The target was the retroviral-like aspartic protease from Thermofilum, or possibly one domain of it.

Target sequence: MVRVEKEIRIHKGGKVVRARALFDTGSRGSYFSDKLAEKIGYEPYDVAREVGLAVEGKTARVIGRTAVFIEVDGYLLPEEETIGVVEGLRVDAIIGLNLMEKYGIYVEGDELKFKEIPPSSAII

Starting minibinder sequence: SLSKPYKENAKRFYGNDRFFGKLPKEQRDLFKQFFKELMKAKSVKELEKIKKKYAKKIDPKYSNTIDAIFYWFKEKLEAQ

The predicted pose of the binder on its target:
């Protein structure tokens, strides 16, 4: 399990919000705290969902979602991402394995690095 | 310099068919040209003109992506 905290920027509809993100290979999903999501804007679920989060040491309640573009180390990630909103999350944001693998983000020492991502046409 | 992170980002992500799915090559090339012109802009007014030009050429389903790229450049330009 590898964890690093770094500032990210979150882009939605011309709004840019700064947040401290925990980059955590022990999390399968990526999440924002409800406090952060209120600054960005989010769509609530009718019924909360439960997920396991290693950072919380137990299940957590996912109460909604938000669609954003994420900027990491000054690099704007190219796809709009739907991020789950966790009630009472103790960090601003978790960037989990789903996004780290998608964008080739890995931790080396206490730094984030980007590895080359092969194009789809190179699969074989 | 302002141009280096943008060049790396454009090459890494926006020229890669993995992230824009099944975009034809011409559409991927338009995103690269969009980045190239945005990197030359010296004012928000110039960024707005460039965005308007490429919004007409790029598939409308990427309008949110075009907006995100525009605001990313605008924020960096205004921070200087």
């Amino acid at each position: 399990m590898v964890r690093v905290e770094k500032e990210i920027r979150i882009h939605k509809g011309g709004k840019v919000v700064r947040a401290r993100a925990l980059f955590d290979t022990g999390s399968r999903g990526s999440y924002f705290s409800d406090k952060l999501a209120e600054k960005i804007g989010y769509e609530p679920y009718d019924v909360a969902r439960e997920v396991g989060l290693a950072v919380e040491g137990k299940t957590a309640r996912v109460i909604g979602r938000t669609a954003v573009f994420i900027e990491v180390d000054g690099y704007l990630l190219p796809e709009e991402e739907t991020i789950g909103v966790v009630e009472g999350l103790r960090v601003d944001a978790i960037i989990g394995l789903n996004l780290m693998e998608k964008y080739g983000i890995y931790v080396e020492g206490d730094e984030l690095k980007f590895k080359e991502i092969p194009p789809s046409s190179a699969i074989i | 310099s302002l141009s280096k992170p943008y060049k790396e980002n454009a090459k890494r992500f926006y020229g890669n068919d993995r992230f824009f799915g099944k975009l034809p090559k011409e559409q991927r090339d338009l995103f690269k040209q969009f980045f190239k012109e945005l990197m030359k802009a010296k004012s928000v007014k110039e960024l707005e003109k460039i965005k308007k030009k490429y919004a007409k050429k790029i598939d409308p389903k990427y309008s949110n992506t075009i907006d995100a790229i525009f605001y990313w450049f605008k924020e960096k330009l205004e921070a200087q």

All structures and binding outcomes described here were computed predictions, with no measurements behind them.

## Variant 1: positions 5 and 75

Changing P to K at position 5 and E to R at position 75 rendered the binder far less potent in prediction. No reliable complex was modelled. Binder E75, in helix 4, had formed a salt bridge with target R9, so charge reversal was a plausible cause, although the change in helix 1 could have contributed.

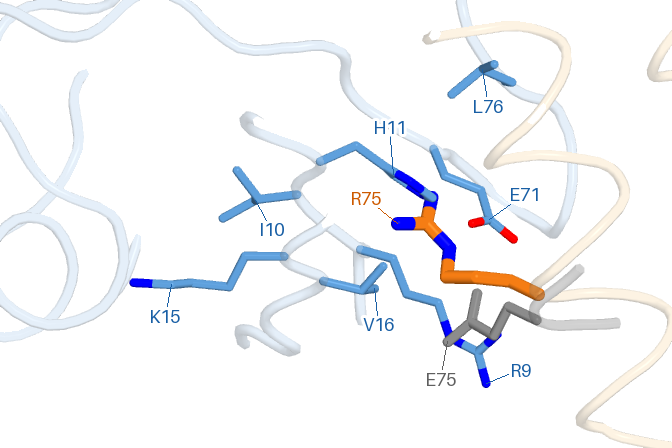
E to R at position 75, overlaid on the earlier pose near target R9, V16 and E71, with the old side chain gray, the new one orange and target residues blue. The close-ups each come from a single predicted structure, whose polar contacts are dashed; the text goes by what most predictions agree on, which may be fewer bonds.

## Variant 2: positions 68 and 75

Introduced together, A to E at position 68 and E to I at position 75 were a large predicted setback. The binder could not be placed with confidence. The changes put a charge where A68 had rested against target F69 and removed the acid paired with target R9; either could have been costly.

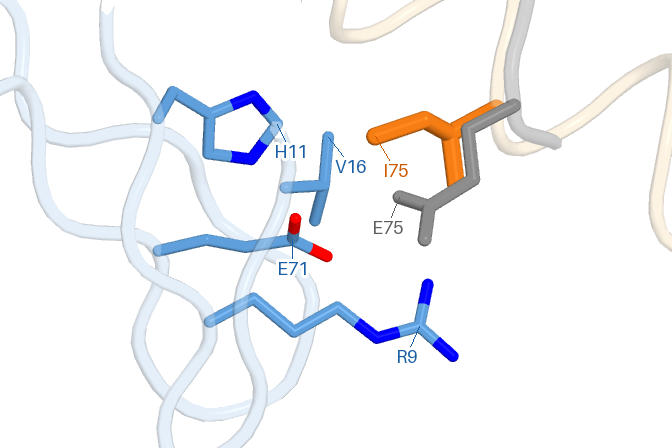
E to I at position 75, overlaid on the earlier pose near target R9, V16 and E71.

## Variant 3: position 65

The predicted effect of T to V at position 65 was that binding became neither stronger nor weaker. Both similarly sized side chains lay against target F69, suggesting that this helix 4 position did not need a hydroxyl. The starting design remained the current lead.

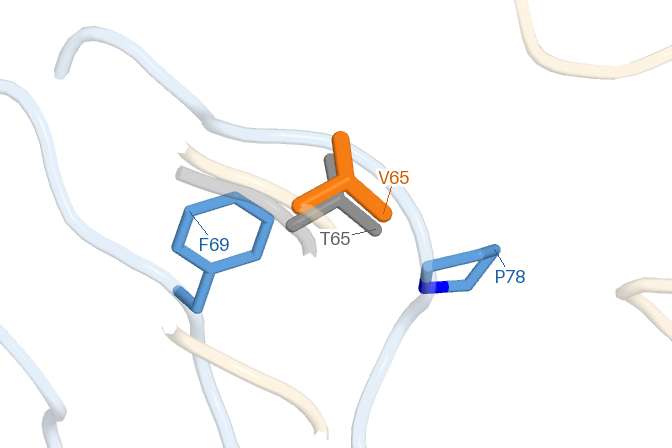
T to V at position 65, beside target F69 and P78.

## Variant 4: positions 8 and 75

The variant with E to A at position 8 and E to R at position 75 greatly reduced predicted binding. Binder A8 lost the hydrogen bond to target Y75. Binder R75 formed a salt bridge with target E71 but sat near the like charge of target R9. The new pairing apparently did not offset the losses.

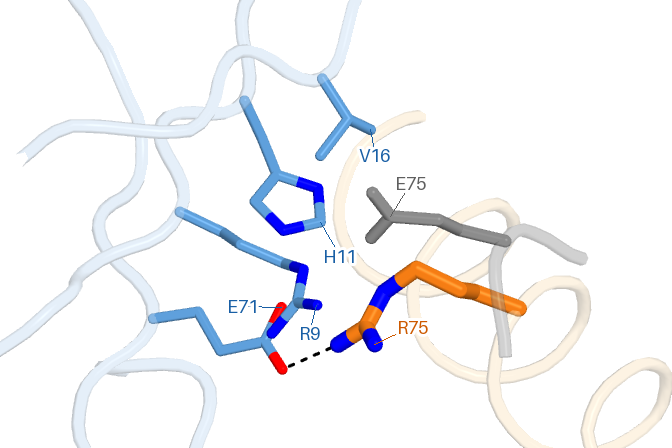
E to R at position 75, beside target R9, V16 and E71.

## Variant 5: positions 68 and 75

For A to V at position 68 with E to Q at position 75, the forecast was much worse binding. Binder V68 reached target H11 and L76 as well as F69, but neutral Q75 only grazed target R9. The binder shifted, pulling its R12 and F13 away from target F114. Added bulk, lost charge or both may have been responsible.

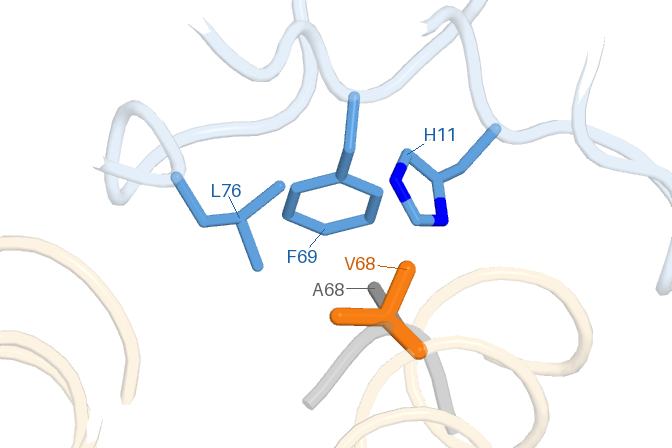
A to V at position 68, beside target H11, F69 and L76.

## Variant 6: positions 9 and 18

Changing N to H at position 9 and R to H at position 18 rendered the binder less potent in the model. Binder H9 preserved the contacts with target Y75 and the L76 backbone, whereas H18, in the loop after helix 1, no longer lay along target I117. Binder E75 also lost its packing against target R9 and V16.

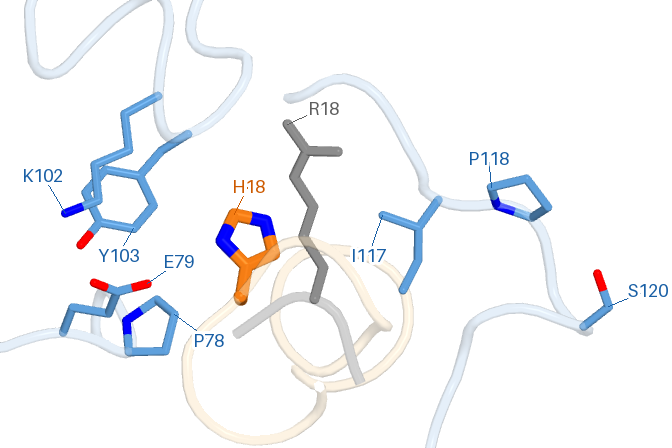
R to H at position 18, near target E79, K102 and I117.

## Variant 7: positions 5 and 10

Introduced together, P to A at position 5 and A to F at position 10 were a predicted improvement. Direct contacts did not explain it: binder A5 only brushed target Y75, and F10 had no lasting contact. Binder R12 gained a hydrogen bond to the target F114 backbone, perhaps because helix 1 settled differently. This variant became the current lead.

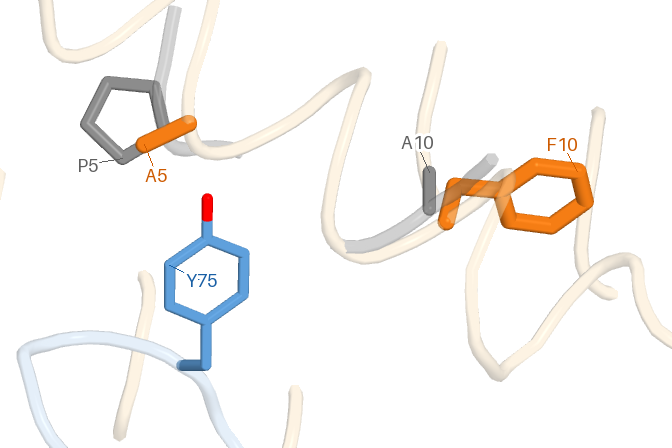
P to A at position 5 and A to F at position 10, shown with target Y75.

## Variant 8: positions 22, 69 and 72

The effect of K to R at position 22, I to R at position 69 and W to L at position 72 was much weaker predicted binding. Binder W72, in helix 4, had covered target E71 and L76 and hydrogen-bonded to the G74 backbone; leucine kept only the L76 contact. Binder R69 bonded to the target P78 backbone, but binder F20 lost its packing there. Position 22 contributed little contact in either form.

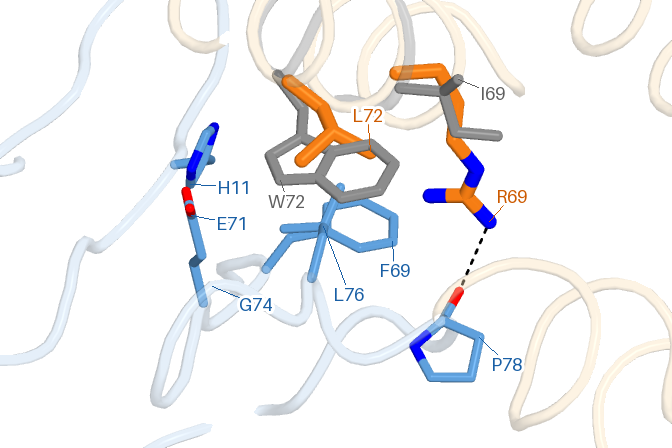
W to L at position 72 and I to R at position 69, near target E71, G74, L76 and P78.

## Variant 9: positions 12, 72 and 76

The variant with R to K at position 12, W to T at position 72 and K to H at position 76 sharply reduced computed binding. Binder K12 lost arginine's hydrogen bonds to the backbone of target F114 and K115, and the small T72 scarcely reached the surface that tryptophan had covered. New hydrogen bonds from binder H76 to target R9 and E71 seemed insufficient compensation.

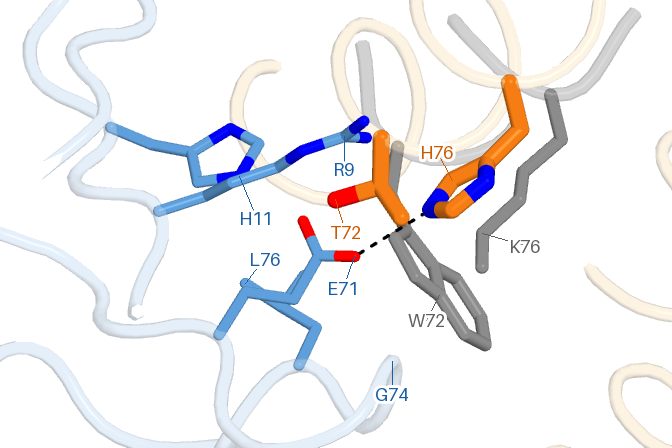
W to T at position 72 and K to H at position 76, near target R9, E71, G74 and L76.

## Variant 10: positions 22, 68 and 75

For K to D at position 22, A to V at position 68 and E to M at position 75, the prediction was far worse binding. No dependable binding mode emerged. Like variant 5, this one enlarged binder A68 and removed the acid facing target R9, so those effects remained entangled.

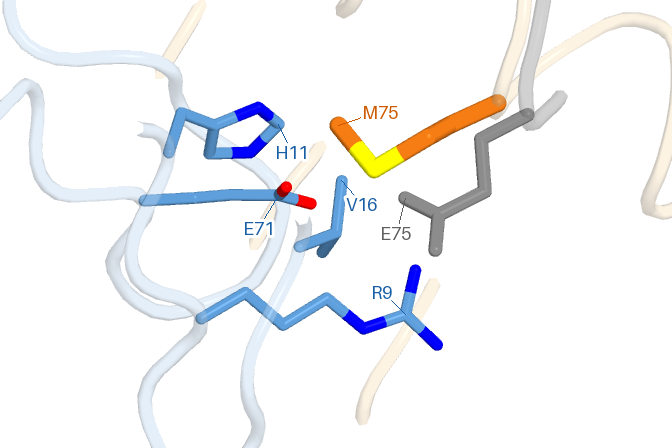
E to M at position 75, overlaid on the earlier pose near target R9, V16 and E71.

## Variant 11: position 5

Changing A to M at position 5 rendered the binder more potent in prediction. Alanine had hardly reached target Y75, whereas methionine settled against both G74 and Y75. The longer nonpolar side chain probably helped by covering more of this target loop. The variant became the current lead.

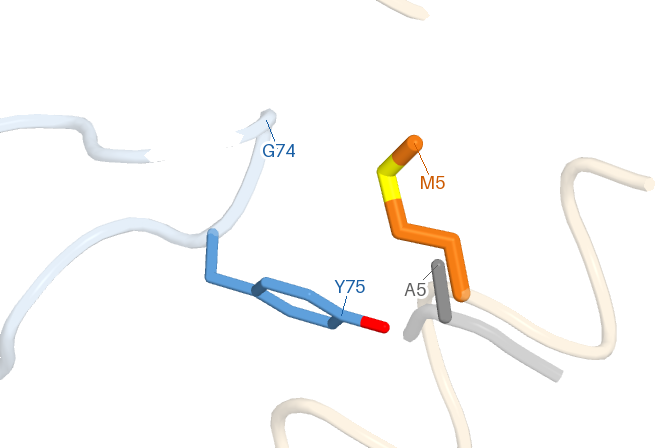
A to M at position 5, beside target G74 and Y75.

## Variant 12: position 14

Introduced into helix 1, Y to M at position 14 was a major setback for modelled binding. Tyrosine had lain against target L76 and P78 and hydrogen-bonded to the L76 backbone. Methionine contacted target I123 instead, and the binder shifted, with its F13 leaving target L77 and Y103. An aromatic hydrogen-bond donor thus appeared to hold the helix in register.

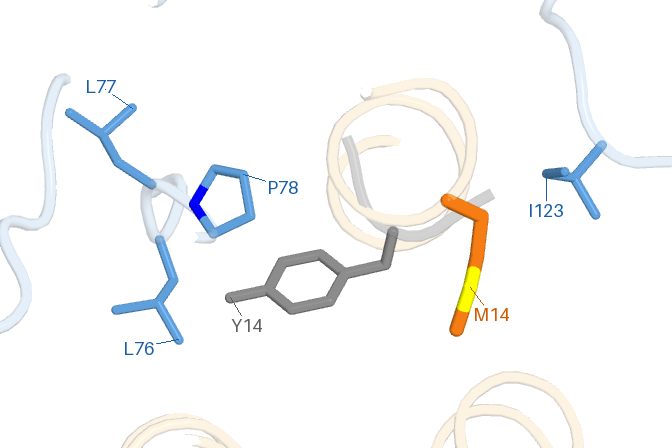
Y to M at position 14, shown with target L76, P78 and I123.

## Variant 13: positions 64 and 72

The expected effect of N to S at position 64 with W to Y at position 72 was essentially unchanged binding. Binder S64 gave up a hydrogen bond to target E80. Binder Y72 lost contact with target H11 but retained E71, L76 and the G74 backbone bond, suggesting that tyrosine could stand in for tryptophan. Neither change was kept at this stage.

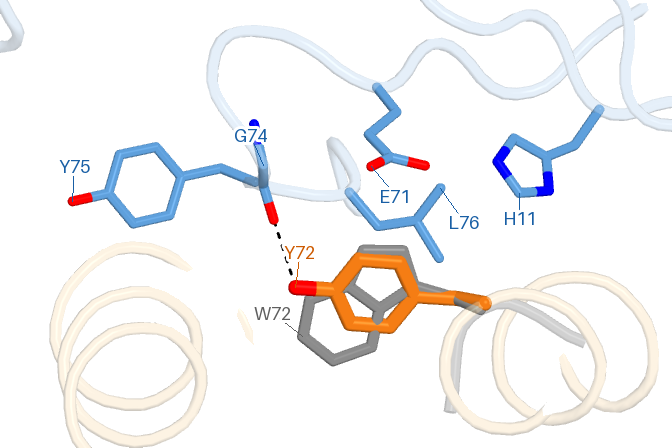
W to Y at position 72, beside target E71, G74 and L76.

## Variant 14: position 9

The variant with N to Y at position 9 strongly reduced predicted binding. The model gave no trustworthy placement. Binder N9 had sat against target Y75, where there may have been too little room for tyrosine, although the smaller histidine had fitted in variant 6.

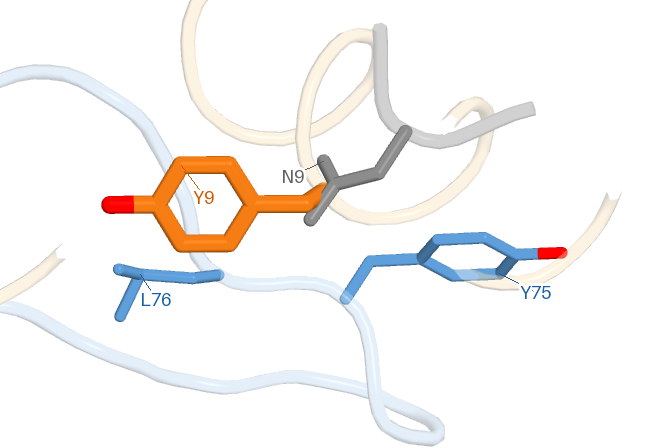
N to Y at position 9, overlaid on the earlier pose near target Y75 and L76.

## Variant 15: positions 14, 26 and 72

For Y to W at position 14, E to D at position 26 and W to Y at position 72, the forecast was better binding. Binder W14 kept the bond to the target L76 backbone and extended its packing to L77, while binder F13 gained contact with target Y75. Binder Y72 behaved as in variant 13, and D26, in helix 2, made no sustained contact. The larger ring at position 14 was a plausible contributor but was not tested alone. All three changes entered the current lead.

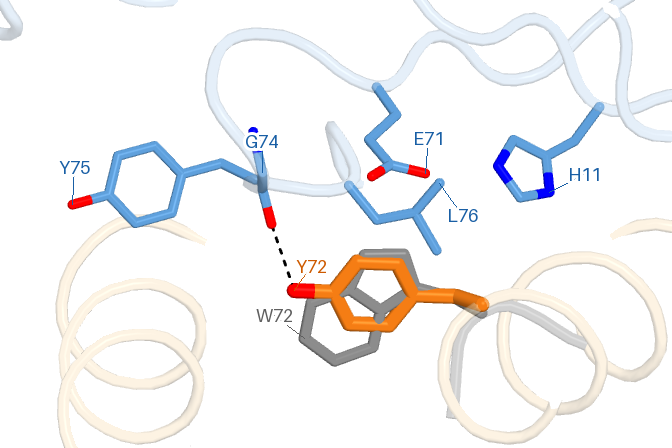
W to Y at position 72, with target E71, G74 and L76.

## Variant 16: positions 9, 65 and 71

Changing N to Y at position 9, T to V at position 65 and Y to E at position 71 rendered the binder far less potent in the model. Its placement was uncertain. Tyrosine at position 9 had been disruptive alone and valine at position 65 neutral, so the cost of removing binder Y71 from target G14 could not be judged.

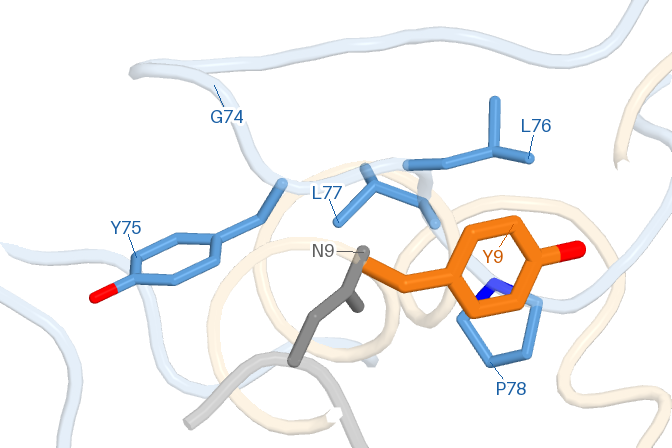
N to Y at position 9, overlaid on the earlier pose near target Y75, L76 and P78.

## Variant 17: positions 13, 18 and 76

Introduced together, F to I at position 13, R to M at position 18 and K to R at position 76 were a large predicted setback. Binder I13 no longer reached target L77 or Y103, and M18 left target I117 and P119 for Y103. Binder R76 kept the salt bridge to target E71 and added a bond to the G74 backbone, but the binder shifted. Poorer filling of the hydrophobic site around position 13 was one possible cause.

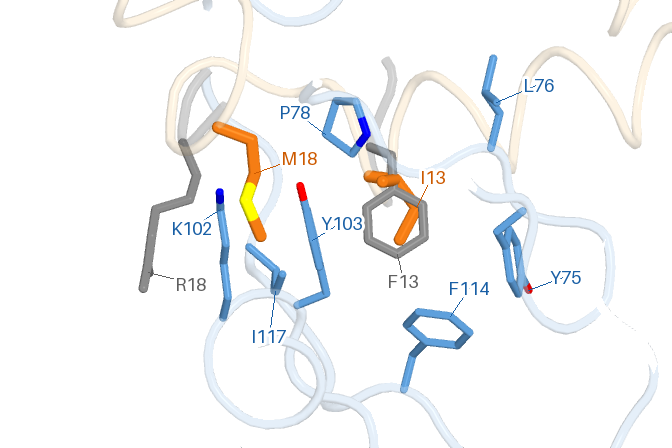
F to I at position 13 and R to M at position 18, near target Y75, P78, Y103, F114 and I117.

## Final design and target preferences

Variant 15 was the best design, with a confidently modelled interface and far better predicted binding than the start. It carried M5, F10, W14, D26 and Y72.

Final sequence: SLSKMYKENFKRFWGNDRFFGKLPKDQRDLFKQFFKELMKAKSVKELEKIKKKYAKKIDPKYSNTIDAIFYYFKEKLEAQ

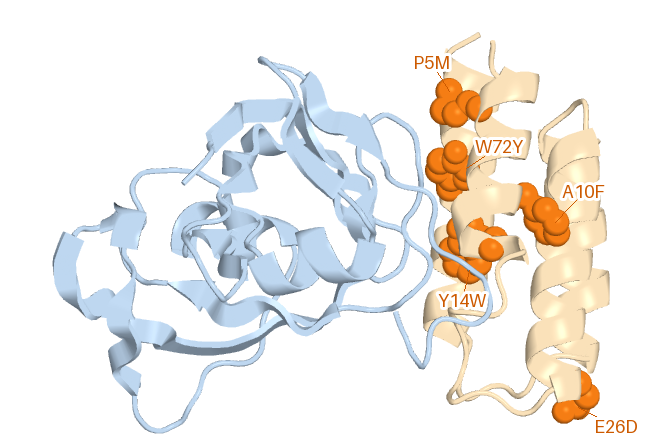
The final complex, with the target pale blue, the binder pale orange and side chains that differ from the start as orange spheres.

The predictions favored nonpolar coverage of the target loop from G74 to P78, secured by hydrogen bonds to its backbone. In binder helix 1, this meant methionine at position 5, a compact asparagine at 9 and an aromatic donor, tryptophan or tyrosine, at 14. Binder F13 and F19 linked target P78 to Y103, while R12 and R18 lay against target F114 and I117, respectively.

In binder helix 4, the predictions favored tyrosine or tryptophan at position 72, a small alanine at 68 against target F69, and glutamate at 75 opposite target R9. Position 65 accepted threonine or valine.

The clearest changes to avoid were tyrosine at position 9 and methionine at 14, each strongly unfavorable alone. Replacing binder R12, F13, R18, A68 or E75, or putting a small or aliphatic residue at 72, also accompanied weaker predicted binding, but these were only tested in combination with other changes.